# Antibody edits against a carrier domain-containing protein

The surface covered by this antibody Fv lay on a carrier domain-containing protein, where a largely hydrophobic helical patch was bordered by loops bearing acidic and small polar residues. All structures and binding outcomes described here were computed, and none was measured.

Target sequence: MNDLEKELAALMIGELNLEDIQLDALTADTPLYGEGFGLDSIDILEVALLISKKYGFELRSGDPDNQKIFASLGSLAAYVAEHRTR

Starting design: VH: EVQLVQSGAEVKKPGSSVKVSCKASGGDFSKHQISWVRQAPGQGLEWMGAILPVLYLINYAQKFQGRVTITADESTSTAYMELSSLRSEDTAVYYCARDIYADYNIGYWGQGTLVTVSS VL: NFMLTQPHSVSESPGKTVTISCTRSSGSFDSEHVQWYQQRPGSAPTTVIYEANKRFSGVPDRFSGSIDSSSNSASLTISGLKTEDEADYYCQSVDKKTQRAIFGGGTKLTVL

Backbone model:
């Protein structure tokens, strides 16, 4: 995992109280939704708001590409790296 | 008040595809999960998949993976379900349904769309 | 994945009480993900119970839901049975690992 992936993983574990997730067991391919992090739809919405505020960008509501963003830890990190303003 | 209105009945030949629409009103379309549930004649309810429109998060039942495509259009508050490679056993009433809150706690059901697959 | 098993049919007389069971094959029920739906002949389903024991809007208080951890089962109880309660009843839960809804096979309630 790169530094941003580790940062995002730690952020999600802390903010969503994911007590059963071990940071050192994660990879870039770890799914966010369902297995992996075990997030549900509400959790993913919370992640979206959190990263948008922290890294200074907005997601387009209803954009089919949103599903690619939240597929894995790596896809989330790649999107943040490309679109962050802070 | 939440209402879900589905497109009309269809008769299809084996091997073709069908696309059923579900127009929602009376709520916040983008922030509620829409499920698709079917019921073959004389049979029980079978979940096919769901979409959360705001993030386009989609899950499919394993049985339908590869044959079903679920989409949504926020501008028209409409969800769609397309089932391809139709077989006679796909003859069923297809329901769209919206969650009360989230996570598969369905509260509101469409009227159903009969799809008949026959040669 | 797990299965939800319901009796195929149950019957009881008007004014009496009936309980419809829903047994989960593996793993424990999560009370946040247990729903009950009613389907009258020729009609779309309607929601009766969500989150194990909460009545959906407009549902009479003679409908109630519960979970029994020891038998790993959920139950729908209908007291003061009326002829209008004659319907099919489905339980539903979620496989949280895969984020997939799972329905029971349904129970036909006959009110005689």
């Amino acid at each position: 995992m790169n530094d941003l992936e580790k940062e995002l993983a730690a952020l999600m574990i802390g903010e969503l109280n994911l007590e059963d997730i071990q940071l050192d067991a994660l990879t870039a391919d770890t799914p966010l939704y369902g297995e992996g992090f075990g997030l549900d739809s509400i959790d993913i919405l919370e992640v979206a708001l959190l990263i948008s505020k922290k890294y200074g960008f907005e997601l387009r509501s209803g954009d089919p590409d949103n599903q690619k963003i939240f597929a894995s830890l790596g896809s989330l990190a790649a999107y943040v790296a490309e679109h962050r303003t802070r | 008040e939440v209402q879900l209105v589905q497109s009309g009945a269809e008769v299809k030949k084996p091997g073709s595809s069908v696309k059923v629409s579900c127009k929602a009103s009376g709520g916040d379309f983008s922030k509620h999960q829409i499920s698709w549930v079917r019921q073959a004649p004389g049979q029980g309810l079978e979940w096919m998949g769901a979409i959360l429109p705001v993030l386009y998060l989609i899950n499919y039942a394993q049985k339908f993976q590869g044959r079903v495509t679920i989409t949504a259009d926020e501008s028209t508050s409409t969800a769609y379900m397309e089932l391809s490679s139709l077989r006679s056993e796909d003859t069923a009433v297809y329901y769209c349904a919206r969650d009360i809150y989230a996570d598969y706690n369905i509260g509101y059901w469409g009227q159903g769309t009969l799809v008949t697959v026959s040669s | 994945n797990f299965m939800l098993t319901q009796p195929h049919s149950v019957s009881e007389s008007p004014g009496k009480t009936v309980t419809i069971s829903c047994t989960r094959s593996s793993g424990s029920f999560d009370s946040e993900h247990v729903q009950w739906y009613q389907q009258r002949p020729g009609s779309a389903p309607t929601t009766v119970i969500y989150e194990a024991n909460k009545r959906f809007s407009g549902v009479p208080d003679r409908f109630s839901g519960s979970i029994d951890s020891s038998s790993n089962s959920a139950s729908l109880t209908i007291s003061g049975l009326k002829t209008e309660d004659e319907a099919d009843y489905y339980c539903q839960s979620v496989d949280k690992k895969t984020q997939r809804a799972i329905f029971g096979g349904g129970t036909k309630l006959t009110v005689l």

Binder residues carry a VH or VL label and are numbered sequentially along each chain, without an antibody numbering scheme.

In the starting model, VH L52, L55 and L57 of CDR-H2 covered target S41, I44 and L45, while VH V54 and Y56 lay along the target stretch from S61 to Q67. CDR-H3 and CDR-L3 approached the target loop carrying Y33, E35 and D40. Each trial made one edit to the incumbent, the best design up to that point, and was judged against it.

## Trial 1: VH K31R

VH K31R in CDR-H1 gave a predicted gain and was carried forward. Neither the lysine nor the arginine held a steady contact with the target. The edit kept the positive charge while spreading it over a broader, flat group, but the contacts did not explain the benefit.

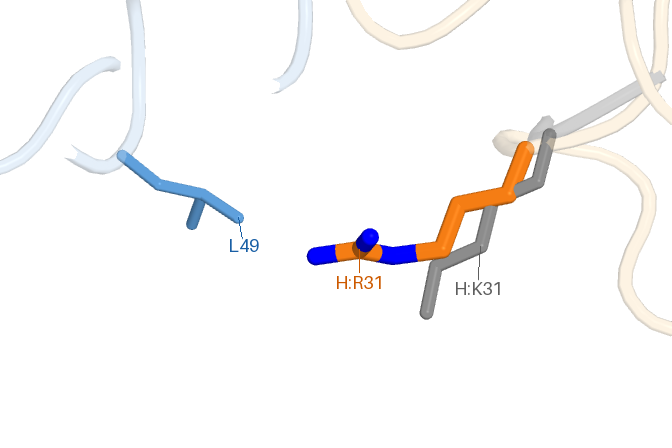
VH K31R, with the old side chain in gray, the new one in orange and target L49 in blue. Here and below, any dashes link polar atoms that lie close in one sampled model; only those that persist from model to model count as bonds in the text.

## Trial 2: VH L55R

In CDR-H2, VH L55R came out far behind in the prediction and was dropped. The leucine had rested against target I44 and L45, with a backbone-to-backbone hydrogen bond to target Q67. The arginine variant could not be placed reliably on the target, so its contacts were unknown. A long, charged side chain was probably a poor match for this hydrophobic spot.

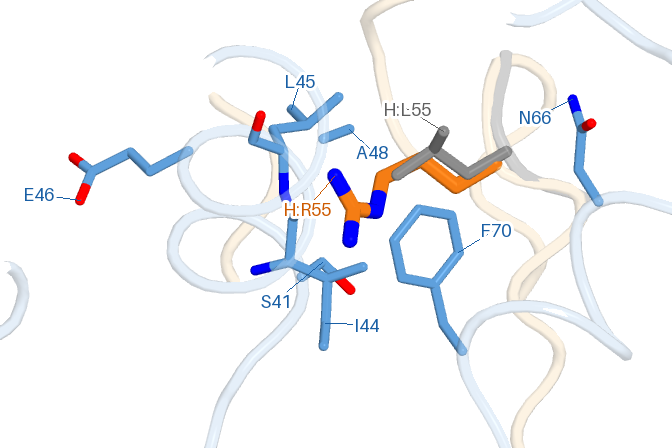
VH L55R laid onto the earlier design's pose, with target residues including I44, L45 and F70.

## Trial 3: VH I58T

The prediction was essentially unchanged by VH I58T, and isoleucine stayed. This CDR-H2 residue had only grazed target Q67. Threonine formed a hydrogen bond with it, and VH L57 picked up a contact with target S41. The new bond may have done little more than replace bonds to water.

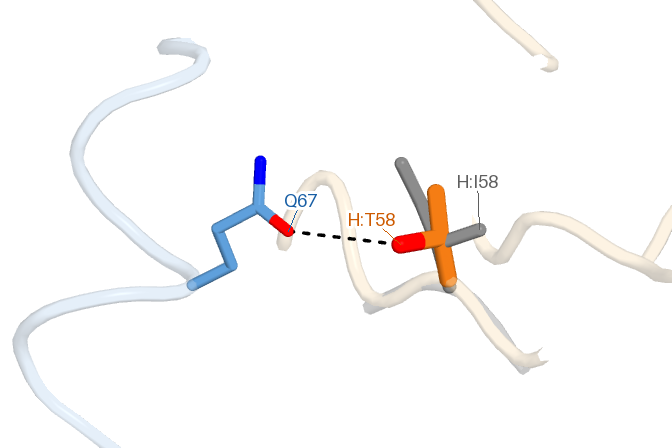
VH I58T shown with target Q67.

## Trial 4: VH L52F

VH L52F, also in CDR-H2, came out ahead in the prediction and joined VH K31R in the incumbent. The leucine had touched target L45, whereas phenylalanine spanned both S41 and L45. Contacts also appeared between VH R31 and target L45, VH L57 and target S41, and VH A102 and target I42.

Against this, VH L55 lost its backbone bond to target Q67, and VH D103 its contact with target I42. The broad ring plausibly covered the helix well enough to outweigh both.

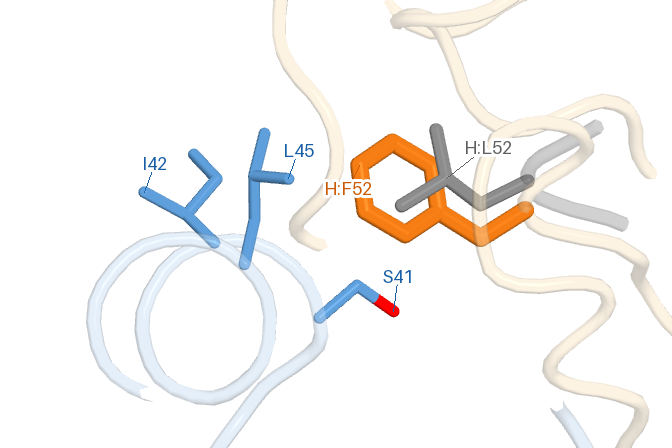
VH L52F with target S41, I42 and L45.

## Trial 5: VL K97R

The CDR-L3 edit VL K97R finished level in the prediction and was not kept. Both residues lay against target E35 and shared a backbone-to-backbone hydrogen bond with it. With charge and contacts preserved, the two appeared interchangeable here.

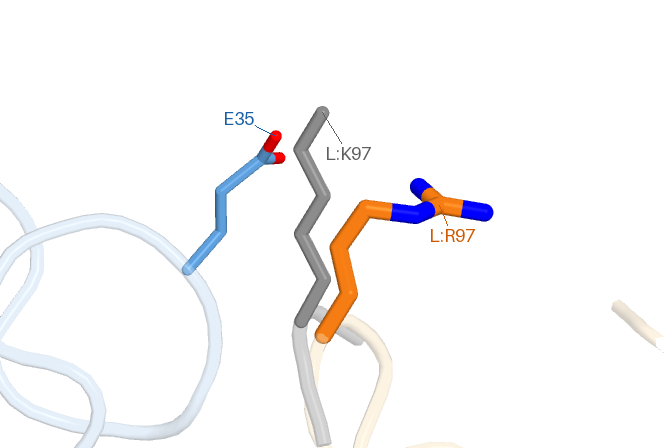
VL K97R alongside target E35.

## Trial 6: VH Q33P

A large predicted loss followed VH Q33P in CDR-H1, so glutamine remained. It had made hydrogen bonds to target Y33 and S41. Proline made neither and only brushed S41, while VH L57 also lost its contact with that serine. The missing polar group was a likely cause, although proline's restriction of the backbone could have contributed.

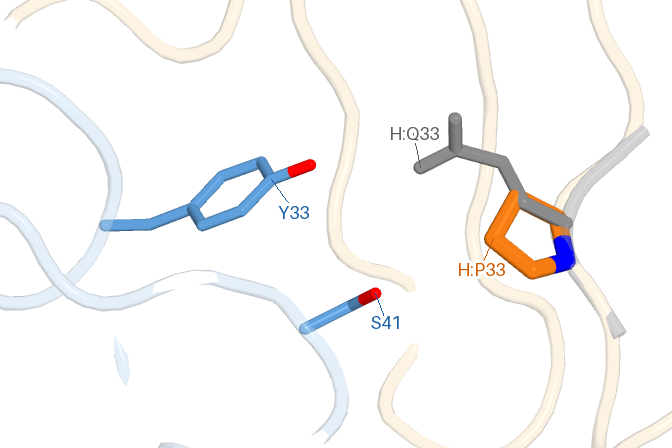
VH Q33P with target Y33 and S41.

## Trial 7: VH I58Y

VH I58Y came out behind in the prediction and was set aside. Where isoleucine had scarcely reached target Q67, tyrosine lay against it and made both backbone and side-chain hydrogen bonds. VH L57 also reached Q67, but VH L55 lost its contact with target F70, which may have been the more valuable one. As with threonine, extra bonding to Q67 brought no predicted advantage.

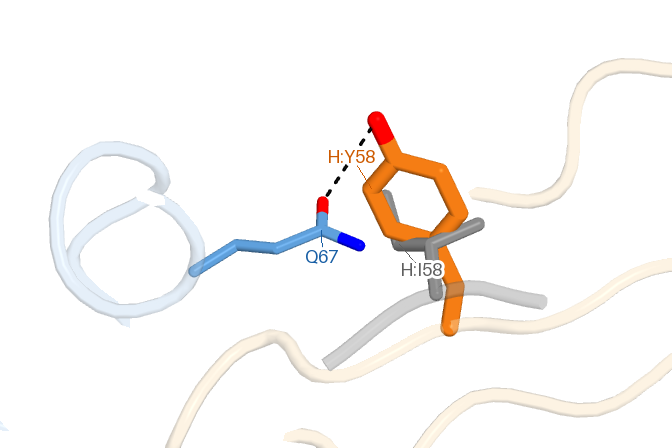
VH I58Y shown with target Q67.

## Trial 8: VH L57R

The CDR-H2 edit VH L57R produced a predicted loss, leaving leucine in place. Leucine had covered target Y33, S41 and I44. Arginine kept Y33 and hydrogen-bonded to S41, but gave up I44. VH Q33 lost its own bond to target S41, and VH N59 no longer lay against target Y33.

Further off, VL K97 exchanged its backbone bond with target E35 for a salt bridge. The new polar contacts apparently did not repay the disturbed fit.

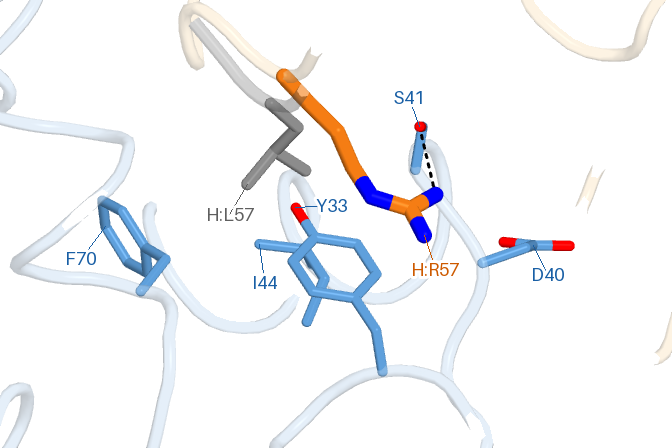
VH L57R among target Y33, D40, S41, I44 and F70.

## Trial 9: VH Y56L

With VH Y56L, the design fell far behind in the prediction, and the edit was discarded. The CDR-H2 tyrosine had lain against target D63 and P64, whereas the leucine variant yielded no dependable model of the complex. Aromatic rings often stack well on proline, and a branched aliphatic side chain may have been unable to reproduce that fit.

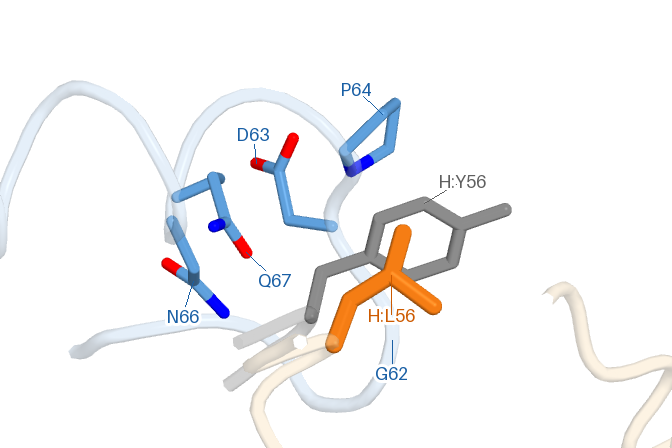
VH Y56L with target G62, D63, P64, N66 and Q67.

## Trial 10: VL K97E

Reversing a charge with VL K97E brought a predicted loss, and lysine was retained. The backbone bond to target E35 survived, but the packing against that residue gave way to two negative charges close together. VH R31 also lost touch with target L45. Since arginine had been tolerated here, repulsion was the simplest reading.

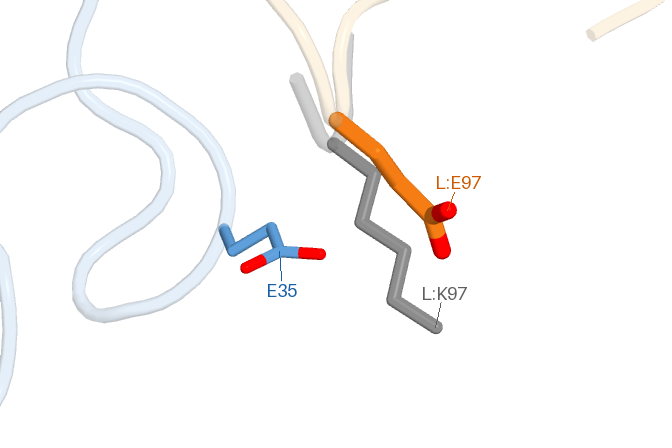
VL K97E alongside target E35.

## Trial 11: VH Y101R

VH Y101R in CDR-H3 made no appreciable predicted difference, and the incumbent stood. Neither side chain engaged the target steadily, which probably explained why so large a change in chemistry was tolerated.

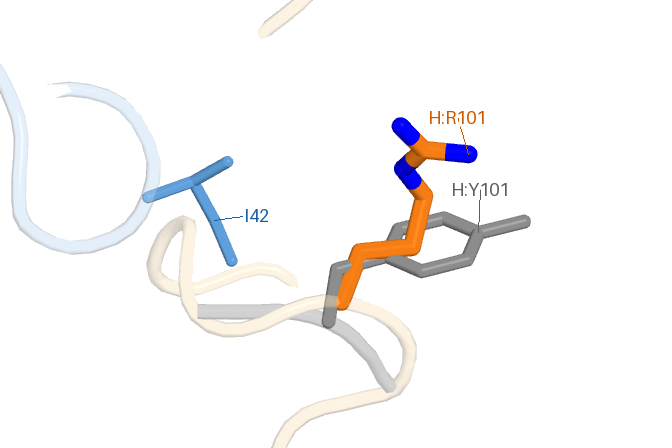
VH Y101R shown with target I42.

## Trial 12: VH Y56N

VH Y56N caused a large predicted loss and was rejected. Asparagine still touched target P64 but no longer D63. Although VH I58 gained a backbone hydrogen bond to target Q67, VH L55 came away from target F70, and framework residue VH E74 stopped resting on target G62. Together with the leucine result, this suggested that the position depended on tyrosine's broad ring.

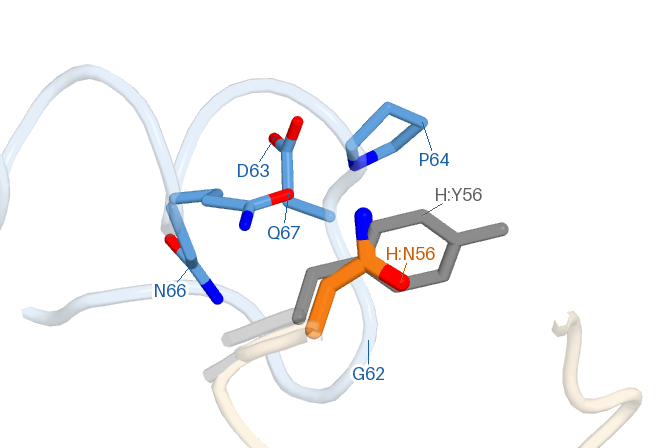
VH Y56N with target G62, D63, P64, N66 and Q67.

## Trial 13: VH A102K

The CDR-H3 edit VH A102K delivered a predicted gain and entered the incumbent. Alanine had touched target I42, while lysine had no steady partner. Elsewhere, VH F52 extended onto target I42, VH L55 recovered its backbone bond to target Q67, and VH D103 bonded to the backbone of target S41. VH Q33 lost its bond to that serine.

The benefit may have come from this resettling, or from longer-range attraction to an acidic target. No direct lysine contact accounted for it.

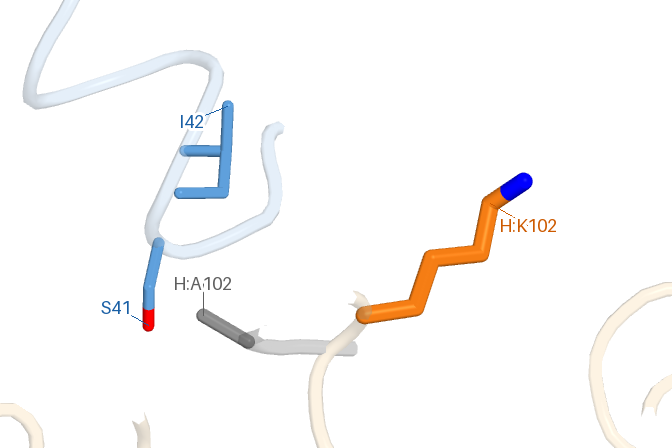
VH A102K with target S41 and I42.

## Trial 14: VH V54Y

VH V54Y in CDR-H2 came out about even in the prediction, so valine stayed. Tyrosine preserved the contacts with target L45 and S61 and added one with target L59. The backbone hydrogen bonds to target G62 and N66 also persisted. These shared interactions seemed to matter more than side-chain size.

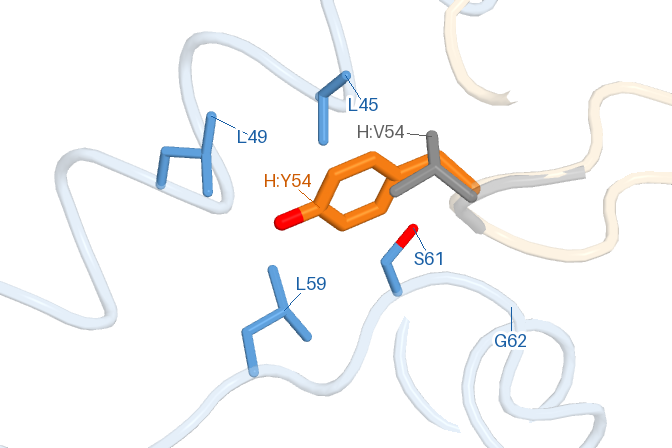
VH V54Y among target L45, L49, L59, S61 and G62.

## Trial 15: VH D103Y

The prediction put VH D103Y far behind, and aspartate was kept in CDR-H3. Despite sitting near the like charge of target D40, it had nestled against target S41 and hydrogen-bonded to both its backbone and its side chain. Tyrosine replaced all this with a contact on target I42.

The bonds from VH L55 to target Q67 and from VH Y104 to target Y33 also disappeared. The small carboxylate's hold on the serine was apparently worth more than relief from repulsion.

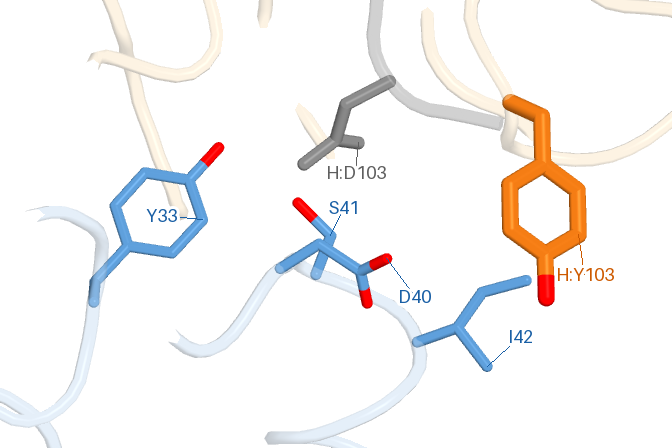
VH D103Y with target Y33, D40, S41 and I42.

## Trial 16: VH S30K

Neither a predicted gain nor a loss came from VH S30K in CDR-H1, and it was not adopted. Serine and lysine each only skimmed target S61, consistent with a peripheral position. VH L55 lost its backbone bond to target Q67 without evident cost.

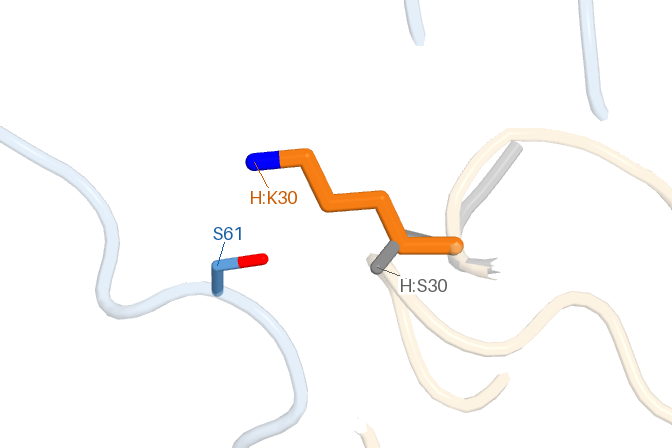
VH S30K shown with target S61.

## Trial 17: VL Q99R

VL Q99R in CDR-L3 roughly tied with the incumbent in the prediction and was left out. Both side chains lay against target Y33 and G34. VH Y101 gained a contact with target I42, while VH N59 and VH Y104 lost their interactions with target Y33. These shifts may have offset one another.

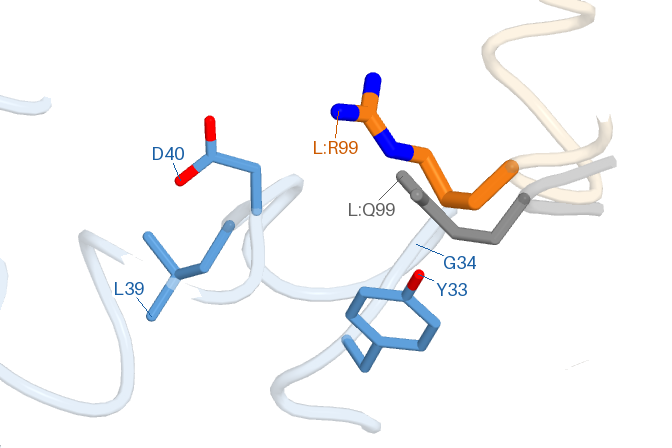
VL Q99R with target Y33, G34, L39 and D40.

## Trial 18: VH L55Q

VH L55Q led to a large predicted loss, and leucine remained. It had contacted target I44, L45 and F70, with a backbone bond to target Q67. Glutamine kept only I44, and VH F52 lost target L45 as well. Because neutral glutamine and charged arginine both fared poorly, the likely requirement was a hydrophobic side chain.

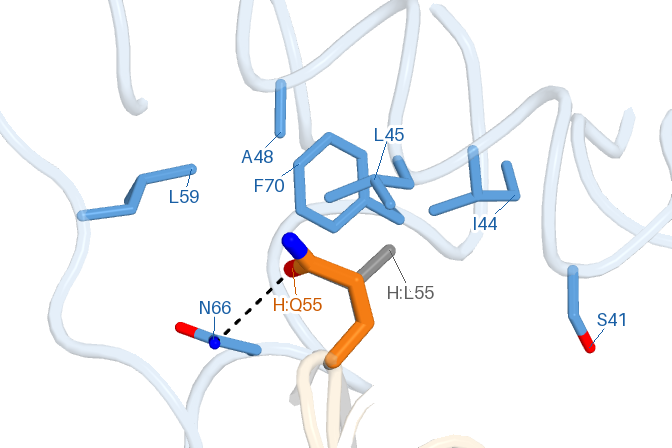
VH L55Q among target residues including I44, L45, A48 and F70.

## The final design: VH K31R+L52F+A102K

The best design of the series carried VH K31R+L52F+A102K with VL unchanged. It came out far ahead of the starting design in the prediction, and its interface was modelled with confidence.

Final design: VH: EVQLVQSGAEVKKPGSSVKVSCKASGGDFSRHQISWVRQAPGQGLEWMGAIFPVLYLINYAQKFQGRVTITADESTSTAYMELSSLRSEDTAVYYCARDIYKDYNIGYWGQGTLVTVSS VL: NFMLTQPHSVSESPGKTVTISCTRSSGSFDSEHVQWYQQRPGSAPTTVIYEANKRFSGVPDRFSGSIDSSSNSASLTISGLKTEDEADYYCQSVDKKTQRAIFGGGTKLTVL

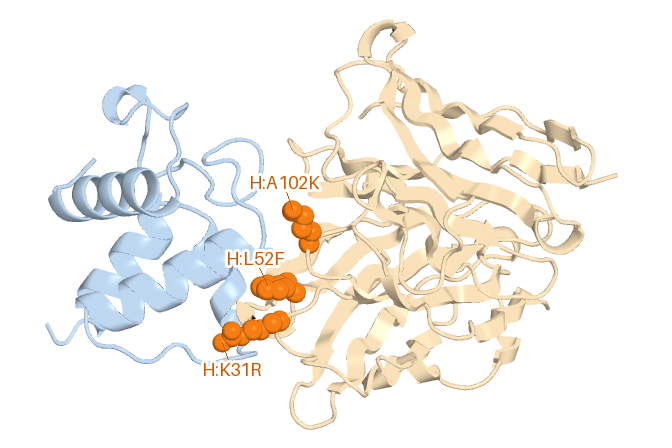
The whole final complex, with the target in pale blue, the binder in pale orange and the side chains that differ from the start as orange spheres.

## What this target wants from a binder

The predictions favored a hydrophobic CDR-H2 over the target's helical patch. That meant leucine at VH 55 against target I44, L45 and F70, phenylalanine at VH 52 across target S41, I42 and L45, and leucine at VH 57 on target S41 and I44. Beside them, tyrosine was preferred at VH 56 against target D63 and P64. VH 54 accepted valine or tyrosine, both keeping the backbone bonds to target G62 and N66.

Around that core, the predictions favored particular polar residues: aspartate at VH 103, bonded to target S41, and glutamine over proline at VH 33. In the final model, VH N59 and Y104 bonded to target Y33, and VH E74 to target S61 and G62, although no edit tested those positions. Arginine at VH 31 and lysine at VH 102 were also favored, for reasons the contacts left unclear. Positive charge was no general remedy, since adding it at VH 30, VH 101 or VL 99 changed little.

The predictions argued against polar or charged replacements at VH 55, arginine at VH 57, smaller nonaromatic residues at VH 56, tyrosine at VH 58 or VH 103, and an acid at VL 97 beside target E35. Extra contacts at the margin generally counted for less than preserving the hydrophobic core and the hydrogen bonds around it.